Nanobody variants against UPF0223 protein SAG0995

A helical leucine, covered by aromatic and aliphatic side chains of the starting nanobody, marks this site on the Streptococcus UPF0223 protein SAG0995. Around it lie a tyrosine-bearing loop and a polar stretch of helix carrying glutamates.

Target sequence: MISSNYSYPLDPSWNTEDITKVLRFLNQVEHAYENSIKVDDLLDSYKEFKKVVKSKAQEKQIDREFQRTSGYSTYQAVKAAQQQAKGFISLGR

Starting nanobody (VHH): EVQLVESGGGLVKPGGSLRLSCAASGFAFGKVLMAWFRQAPGKEREFVSAIARSGVLAYVDSVKGRFTISRDNAKNSLYLQMNSLRAEDTAVYYCAAASRDPSRPDPFGYWGQGTLVTVSS

Computed backbone of the complex, before any changes:
Amino acid sequence: MISSNYSYPLDPSWNTEDITKVLRFLNQVEHAYENSIKVDDLLDSYKEFKKVVKSKAQEKQIDREFQRTSGYSTYQAVKAAQQQAKGFISLGR
Amino acid sequence: EVQLVESGGGLVKPGGSLRLSCAASGFAFGKVLMAWFRQAPGKEREFVSAIARSGVLAYVDSVKGRFTISRDNAKNSLYLQMNSLRAEDTAVYYCAAASRDPSRPDPFGYWGQGTLVTVSS
């Protein structure tokens, strides 16, 4: 029986570069909630994230796990950045 | 000035355990994405595990179930508990902190000097 003490949103087949792209995106989402972030920086990190996480199902799984542990939604952060298109976003306090 | 100092490495037999520590200073530790990486001789540096403010994000598949990342925000310290160690875990282990600078291309802008872990009979 495999232990599941921790959430693992990352695919075991990903190499170090893949994992780093995913972590960069998650870090930018944290910035959006905890401070503010430039829309272009968030969207650029999302673009690189999508090169690794191509499936919508896998993306939703990562969003659910990240939101469960952090309270932050990758979906809402990207949506806000896309809607604003320019400048900075800040999603929380 | 940001500083990351690893400790706890050493020589251990296969199946043994070690606990690595990383003492951090010069930044708001509790808000920063932290990670462990390792580099075996002649190999590229590889990801081991990461922990965000919100909790553990990931482990590389080869260490799942054997390694546990944790942190103590009161002590500004990051930990890696390594159990059931194998020869292939032999490497220099590095503590890394995410850069808060959005203009950096590399998500991890701060690194320690590393601590050597040797797993050998």
């Amino acid at each position: 029986m495999i232990s599941s003490n921790y959430s693992y949103p990352l695919d075991p087949s990903w190499n170090t570069e893949d994992i780093t792209k995913v972590l960069r995106f998650l870090n930018q989402v944290e910035h959006a909630y905890e401070n503010s972030i430039k829309v272009d920086d968030l969207l650029d990190s999302y673009k690189e994230f999508k090169k690794v996480v191509k499936s919508k199902a896998q993306e939703k799984q990562i969003d659910r796990e990240f939101q469960r542990t952090s309270g932050y939604s990758t979906y809402q952060a990207v949506k806000a950045a896309q809607q604003q298109a320019k400048g900075f976003i800040s999603l929380g306090r | 000035e940001v500083q990351l100092v690893e400790s706890g490495g050493g020589l251990v037999k296969p199946g043994g355990s070690l606990r690595l520590s990383c003492a951090a200073s010069g930044f708001a530790f509790g808000k920063v994405l932290m990670a462990w990486f390792r580099q075996a001789p002649g190999k590229e540096r590889e990801f081991v595990s990461a922990i965000a403010r919100s909790g553990v994000l990931a482990y590389v598949d080869s260490v799942k179930g054997r390694f546990t990342i944790s942190r103590d925000n009161a002590k500004n310290s990051l930990y890696l508990q390594m159990n059931s160690l194998r020869a292939e875990d032999t490497a220099v282990y590095y503590c890394a902190a995410a850069s808060r600078d959005p203009s950096r291309p590399d998500p991890f802008g701060y690194w320690g000097q590393g601590t050597l872990v040797t797993v050998s009979s």

Every outcome here is computed from predicted structures, and nothing is measured. Numbering runs sequentially along each chain and follows no antibody scheme. All mutations are in the binder, and each design is built on and compared with the reference, the best design so far.

Design 1. D106->N in CDR3 has a large positive predicted effect. The aspartate has no stable contact, and the asparagine only grazes target T20. Elsewhere, binder F37 gains target T20, F47 gains L10 and L57 gains N5, while S54 leaves S70. The local contact does not explain so large a change. This design becomes the reference.

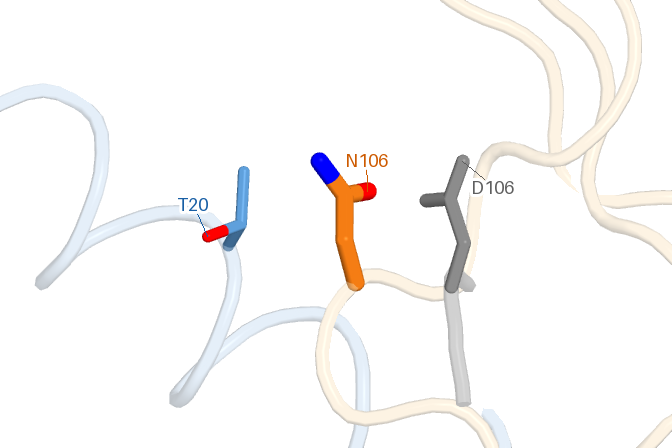
D106->N beside target T20, with the old side chain gray, the new one orange and the target blue. The close-ups each come from a single predicted structure, whose polar contacts are dashed; the text follows the consensus of the predictions, so the two can differ.

Design 2. For G55->H/P105->W, the predicted effect is negative. In CDR2, H55 trades glycine's slight contact with target N5 and Y6 for hydrogen bonds to E30 and packing against S70 and Y72. In CDR3, W105 reaches target E48, where proline only brushed R24. The pose shifts, and framework F37 and F47 lose target T20 and T16, respectively. Those losses may outweigh the new contacts.

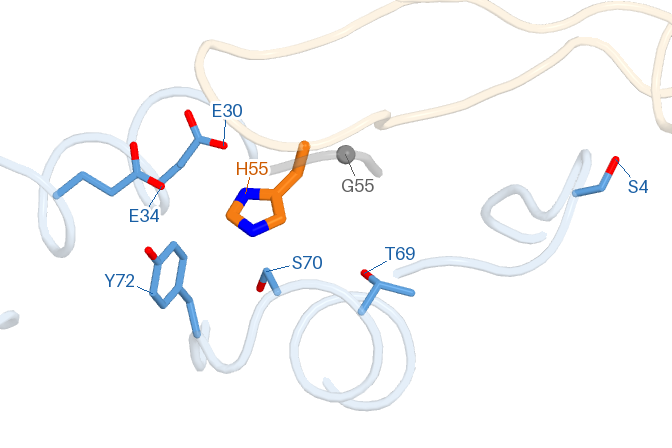
G55->H with target E30, E34, S70 and Y72.

Design 3. R53->P in CDR2 gives a strongly negative predicted effect. Arginine forms a salt bridge with target E34, whereas the proline variant cannot be placed reliably on the target. Proline restricts the backbone as well as removing the charge, so a distorted loop is one possible cause.

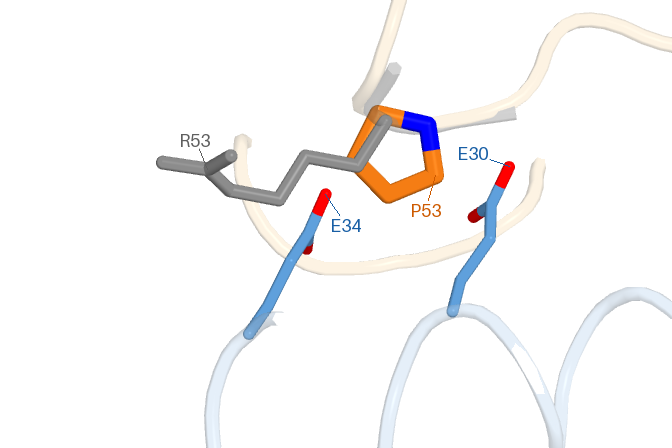
R53->P overlaid on the reference pose, near target E30 and E34.

Design 4. With A58->E in CDR2, the predicted effect is negative and large. Alanine rests against target L10, and with glutamate no dependable complex emerges. A carboxylate is costly to strip of water, which probably makes it a poor neighbor for this leucine.

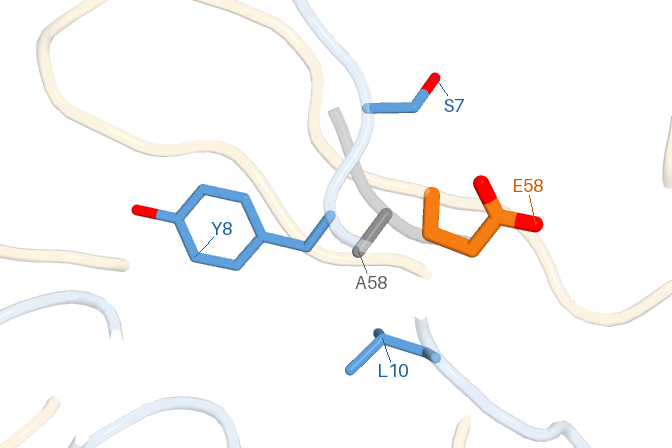
A58->E next to target S7, Y8 and L10.

Design 5. The predicted effect of R53->H/P102->K is strongly negative. H53 still meets target E34, but a hydrogen bond and packing replace the salt bridge. In CDR3, P102 makes backbone hydrogen bonds to target R24 and Q28 and lies against D41, while lysine instead sits near the like charge of target K38. Binder S54 also loses its hydrogen bond to target E30. Repulsion and lost hydrogen bonds are plausible causes, though the mutations are not separated.

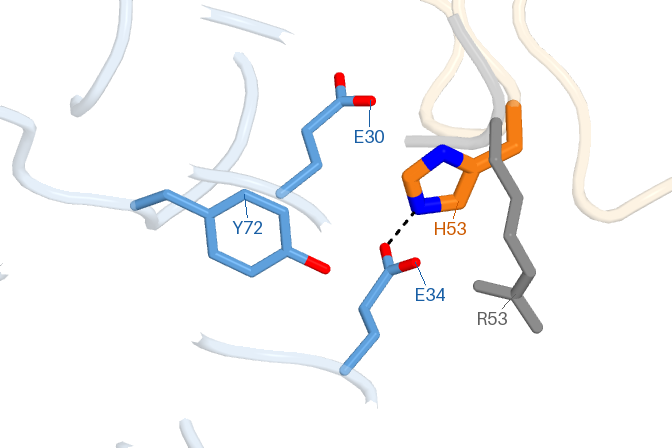
R53->H with target E30, E34 and Y72.

Design 6. Y59->F/R104->Q has a negative predicted effect. Without its hydroxyl, binder residue 59 leaves target S7 and only skims L10, and nearby L57 loses its packing with target N5 and Y6. Q104 keeps the backbone hydrogen bond to target R24. The contacts suggest a looser fit along the target's N-terminal loop, without isolating either mutation.

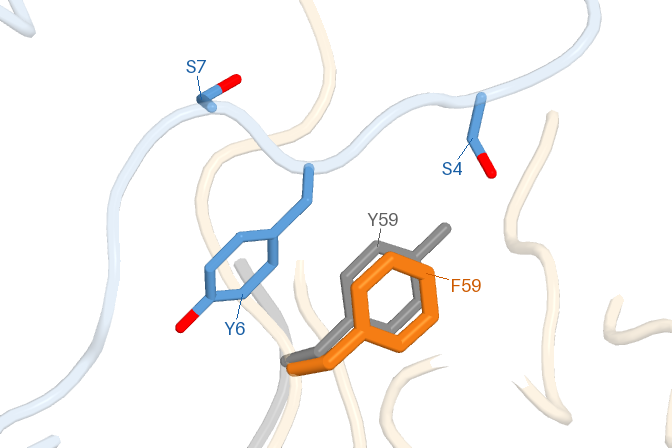
Y59->F beside target S4, Y6 and S7.

Design 7. For R53->I/L57->T, the predicted effect is sharply negative, and no reliable pose results. In the reference, R53 pairs with target E34, while L57 packs against target N5 and Y6 and bonds backbone to backbone with Y6 and Y8. A polar, beta-branched threonine might disturb that pairing, but the result belongs to both mutations together.

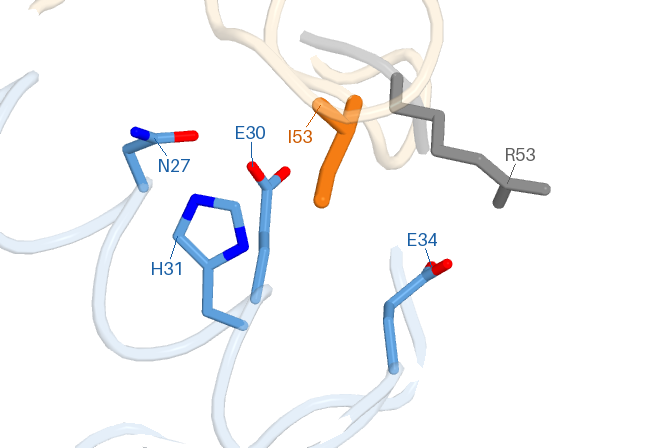
R53->I among target N27, E30, H31 and E34.

Design 8. Y59->I/F108->R produces a large negative predicted effect. The reference lays Y59 against target S7 and the CDR3 ring of F108 against target T20 and L23. With both rings gone, the binder's placement is uncertain. Bringing a charge to the nonpolar L23 surface is a likely penalty, and losing the tyrosine may add to it.

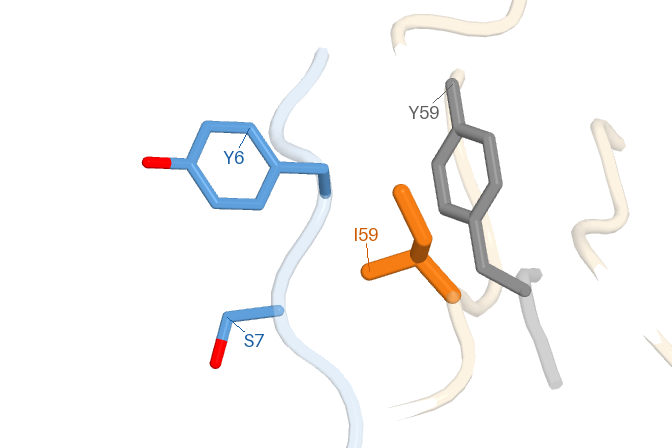
Y59->I next to target Y6 and S7.

Design 9. With A58->F/R104->P, the predicted effect is positive. Alanine reaches only target L10, but F58 spans Y8 and L10 in the loop and L23 and L26 in the helix. P104 gives up the backbone hydrogen bond to target R24, and binder P102 loses its bond to Q28. The ring seems to fill a hydrophobic hollow well enough to offset this, although proline may also contribute. Both mutations enter the reference.

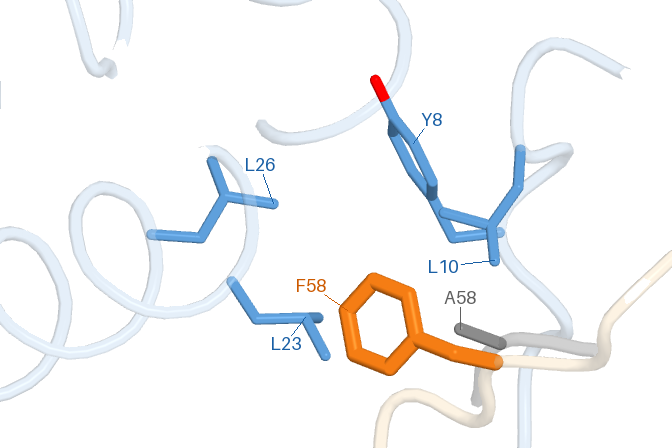
A58->F with target Y8, L10, L23 and L26.

Design 10. G55->P has a strongly negative predicted effect. Glycine makes only glancing contact with target Y6, yet replacing it leaves no credible pose. Lost contact hardly explains that. This part of CDR2 may need glycine's small size or backbone freedom, which would also fit design 2.

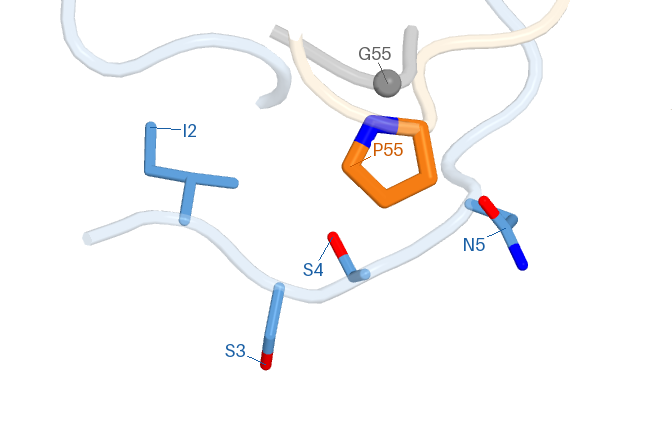
G55->P overlaid on the reference pose, near target I2, S3, S4 and N5.

Design 11. The predicted effect of L57->Q/P105->M is negative. Q57 preserves the backbone pairing with target Y6 and Y8 and adds packing against S7. M105 has no lasting contact, where proline lightly touched target T20, K21 and R24. These small differences do not account for the decline.

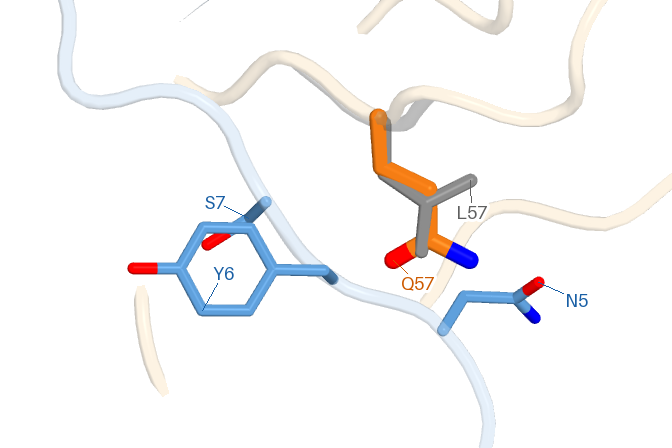
L57->Q alongside target N5, Y6 and S7.

Design 12. F29->V/R53->I yields a positive predicted effect. Neither residue at CDR1 position 29 holds a target contact. I53 gives up arginine's salt bridge to target E34 and hydrogen bonds to H31 and N35, but keeps the backbone bond to E30 and packs against E30 and E34. Binder S54 gains target Y72, and R100 bonds to the backbone of target S36.
Packing along the glutamates can apparently stand in for charge pairing. The drop in design 7 may therefore reflect T57 or the earlier background, which lacked F58. Both mutations are carried forward.

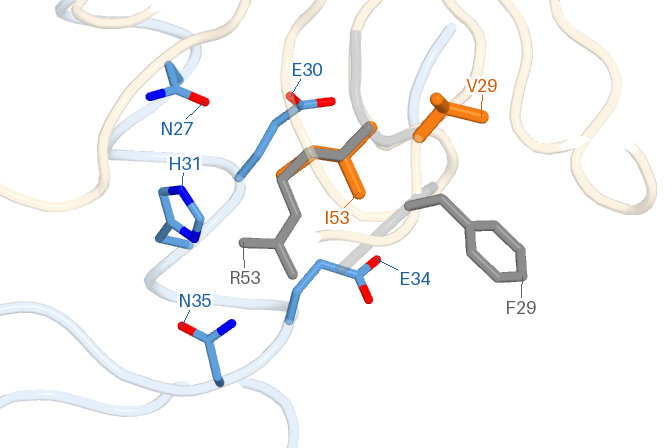
R53->I and F29->V, with target N27, E30, H31, E34 and N35.

Design 13. For A52->M in CDR2, the predicted effect is about neutral. Alanine scarcely reaches target E30, while methionine lies against L26, N27, E30 and F66. Meanwhile binder S54 loses target Y72 and R100 loses H31, so gains and losses may cancel. The reference keeps A52.

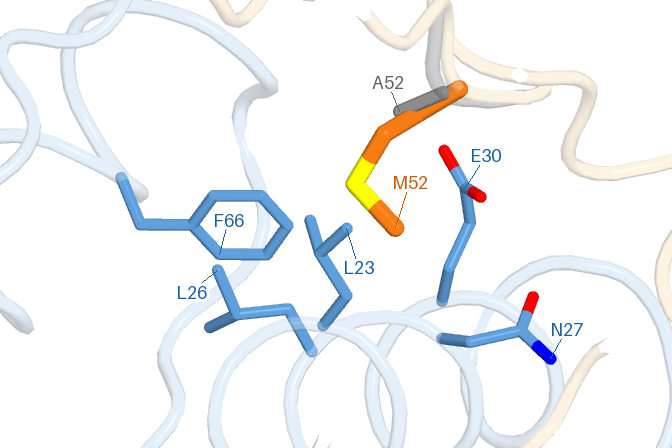
A52->M among target L23, L26, N27, E30 and F66.

Design 14. L57->V/F58->E has a large negative predicted effect. E58 retains target Y8 and L10 but no longer reaches L23 or L26. V57 has a backbone hydrogen bond to target S7 in place of the pairing with Y8. CDR3 loosens too, as R100 leaves target H31 and S36 and F108 leaves L23. As in design 4, an acid at 58 appears ill suited to the hollow, though valine may share the cost.

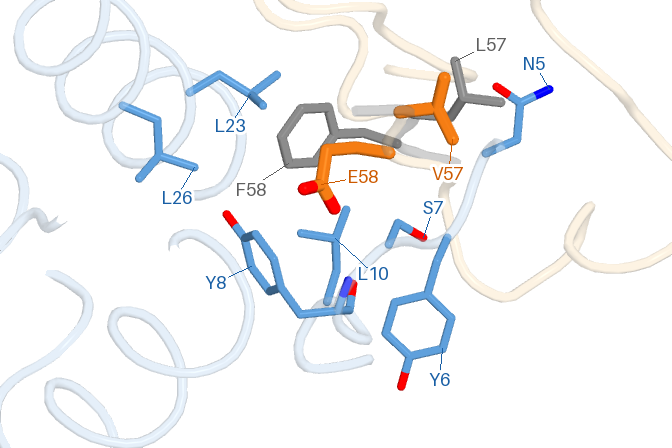
F58->E and L57->V, with target S7, Y8, L10, L23 and L26.

Design 15. With A52->M/F58->R, the predicted effect is strongly negative. The ring's packing against target Y8, L10, L23 and L26 gives way to a complex too uncertain to interpret. Since M52 alone is neutral, arginine is the likelier cause, presumably because it brings a charge among leucines.

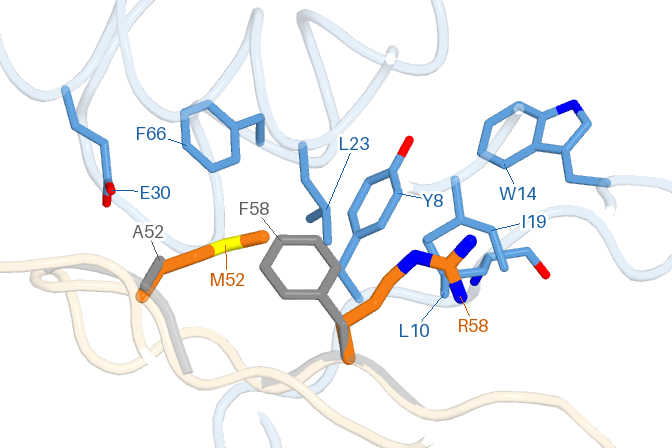
F58->R and A52->M overlaid on the reference pose, near target Y8, L10, L23, E30 and F66.

Design 16. A50->S/R100->N is essentially neutral in predicted effect. Serine, like alanine, sits just within reach of target L23. N100 drops arginine's packing against target H31 and its bond to the S36 backbone, and binder S54 loses target Y72. These contacts thus seem dispensable. The reference is unchanged.

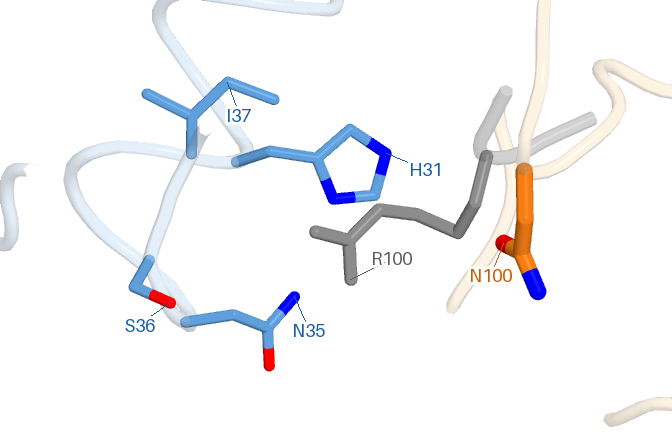
R100->N near target H31, N35, S36 and I37.

Design 17. N106->D has no appreciable predicted effect. Amide and acid both rest against target T20, consistent with their similar shapes. This reverses the mutation of design 1 without undoing its large gain, so the advantage of asparagine seems to depend on the rest of the binder. N106 stays in the reference.

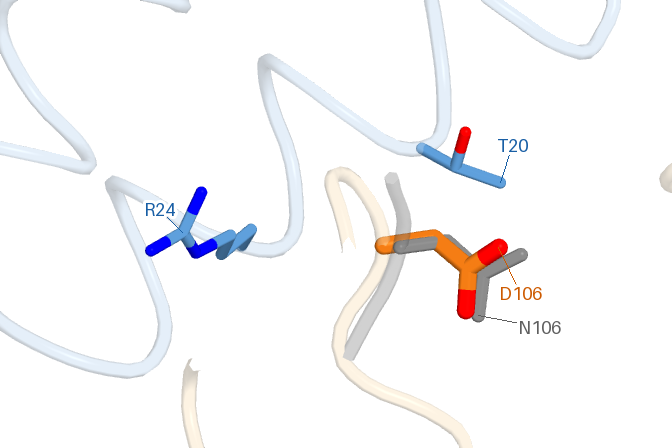
N106->D beside target T20 and R24.

Design 18. For V56->T/F58->L, the predicted effect is negative and large. Valine packs against target T69 and S70, whereas threonine keeps only T69 and hydrogen-bonds to it. L58 holds target Y8, L10 and L23 but falls short of L26. Packing is also lost between binder F47 and target T16, I53 and E30, and S54 and Y72. Leucine may underfill the hollow, but its share cannot be separated from threonine's.

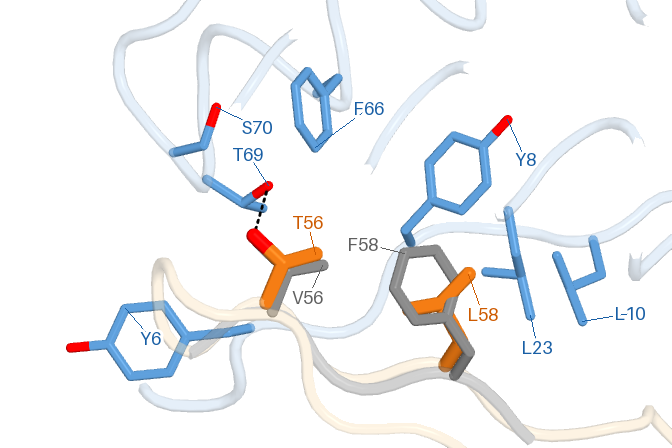
F58->L and V56->T, with target Y8, L10, L23, T69 and S70.

The best overall is design 12, which carries F29->V/R53->I/A58->F/R104->P/D106->N. Its predicted effect relative to the start is strongly positive, and its interface is modelled with confidence.

Final sequence: EVQLVESGGGLVKPGGSLRLSCAASGFAVGKVLMAWFRQAPGKEREFVSAIAISGVLFYVDSVKGRFTISRDNAKNSLYLQMNSLRAEDTAVYYCAAASRDPSPPNPFGYWGQGTLVTVSS

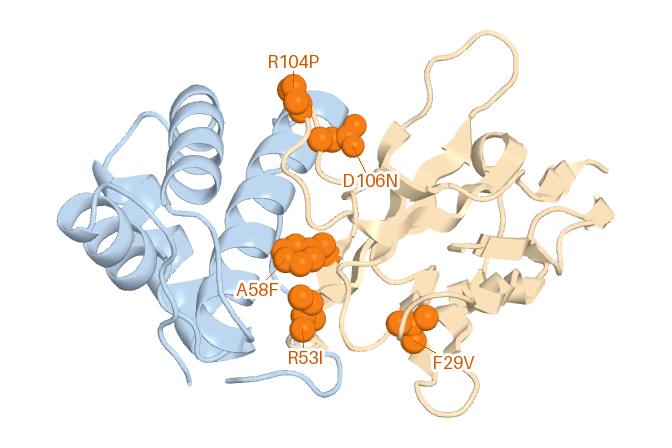
The whole final complex, with the target pale blue, the binder pale orange and side chains that differ from the start as orange spheres.

The predictions favor a binder that covers target L23 and its surroundings with aromatic rings. Binder F58 bridges target Y8, L10, L23 and L26, framework F47 covers L10, T16, I19 and L23, and F108 also meets L23. Binder F37 and P107 extend the packing to target T20, although they and F47 are never varied.

In CDR2, the favored arrangement keeps L57 paired with the backbone of target Y8, alongside G55, V56 and Y59. Binder S54 hydrogen-bonds to target E30, and with F58 present, isoleucine at 53 serves without a salt bridge. Binder positions 50, 52, 100 and 106 tolerate the substitutions tried in the final background.

The predictions disfavor charge at binder position 58 and proline at 53 or 55. On the weaker evidence of paired mutations, they also disfavor a smaller side chain at 58, replacement of L57, arginine at 108, and lysine at 102 near target K38.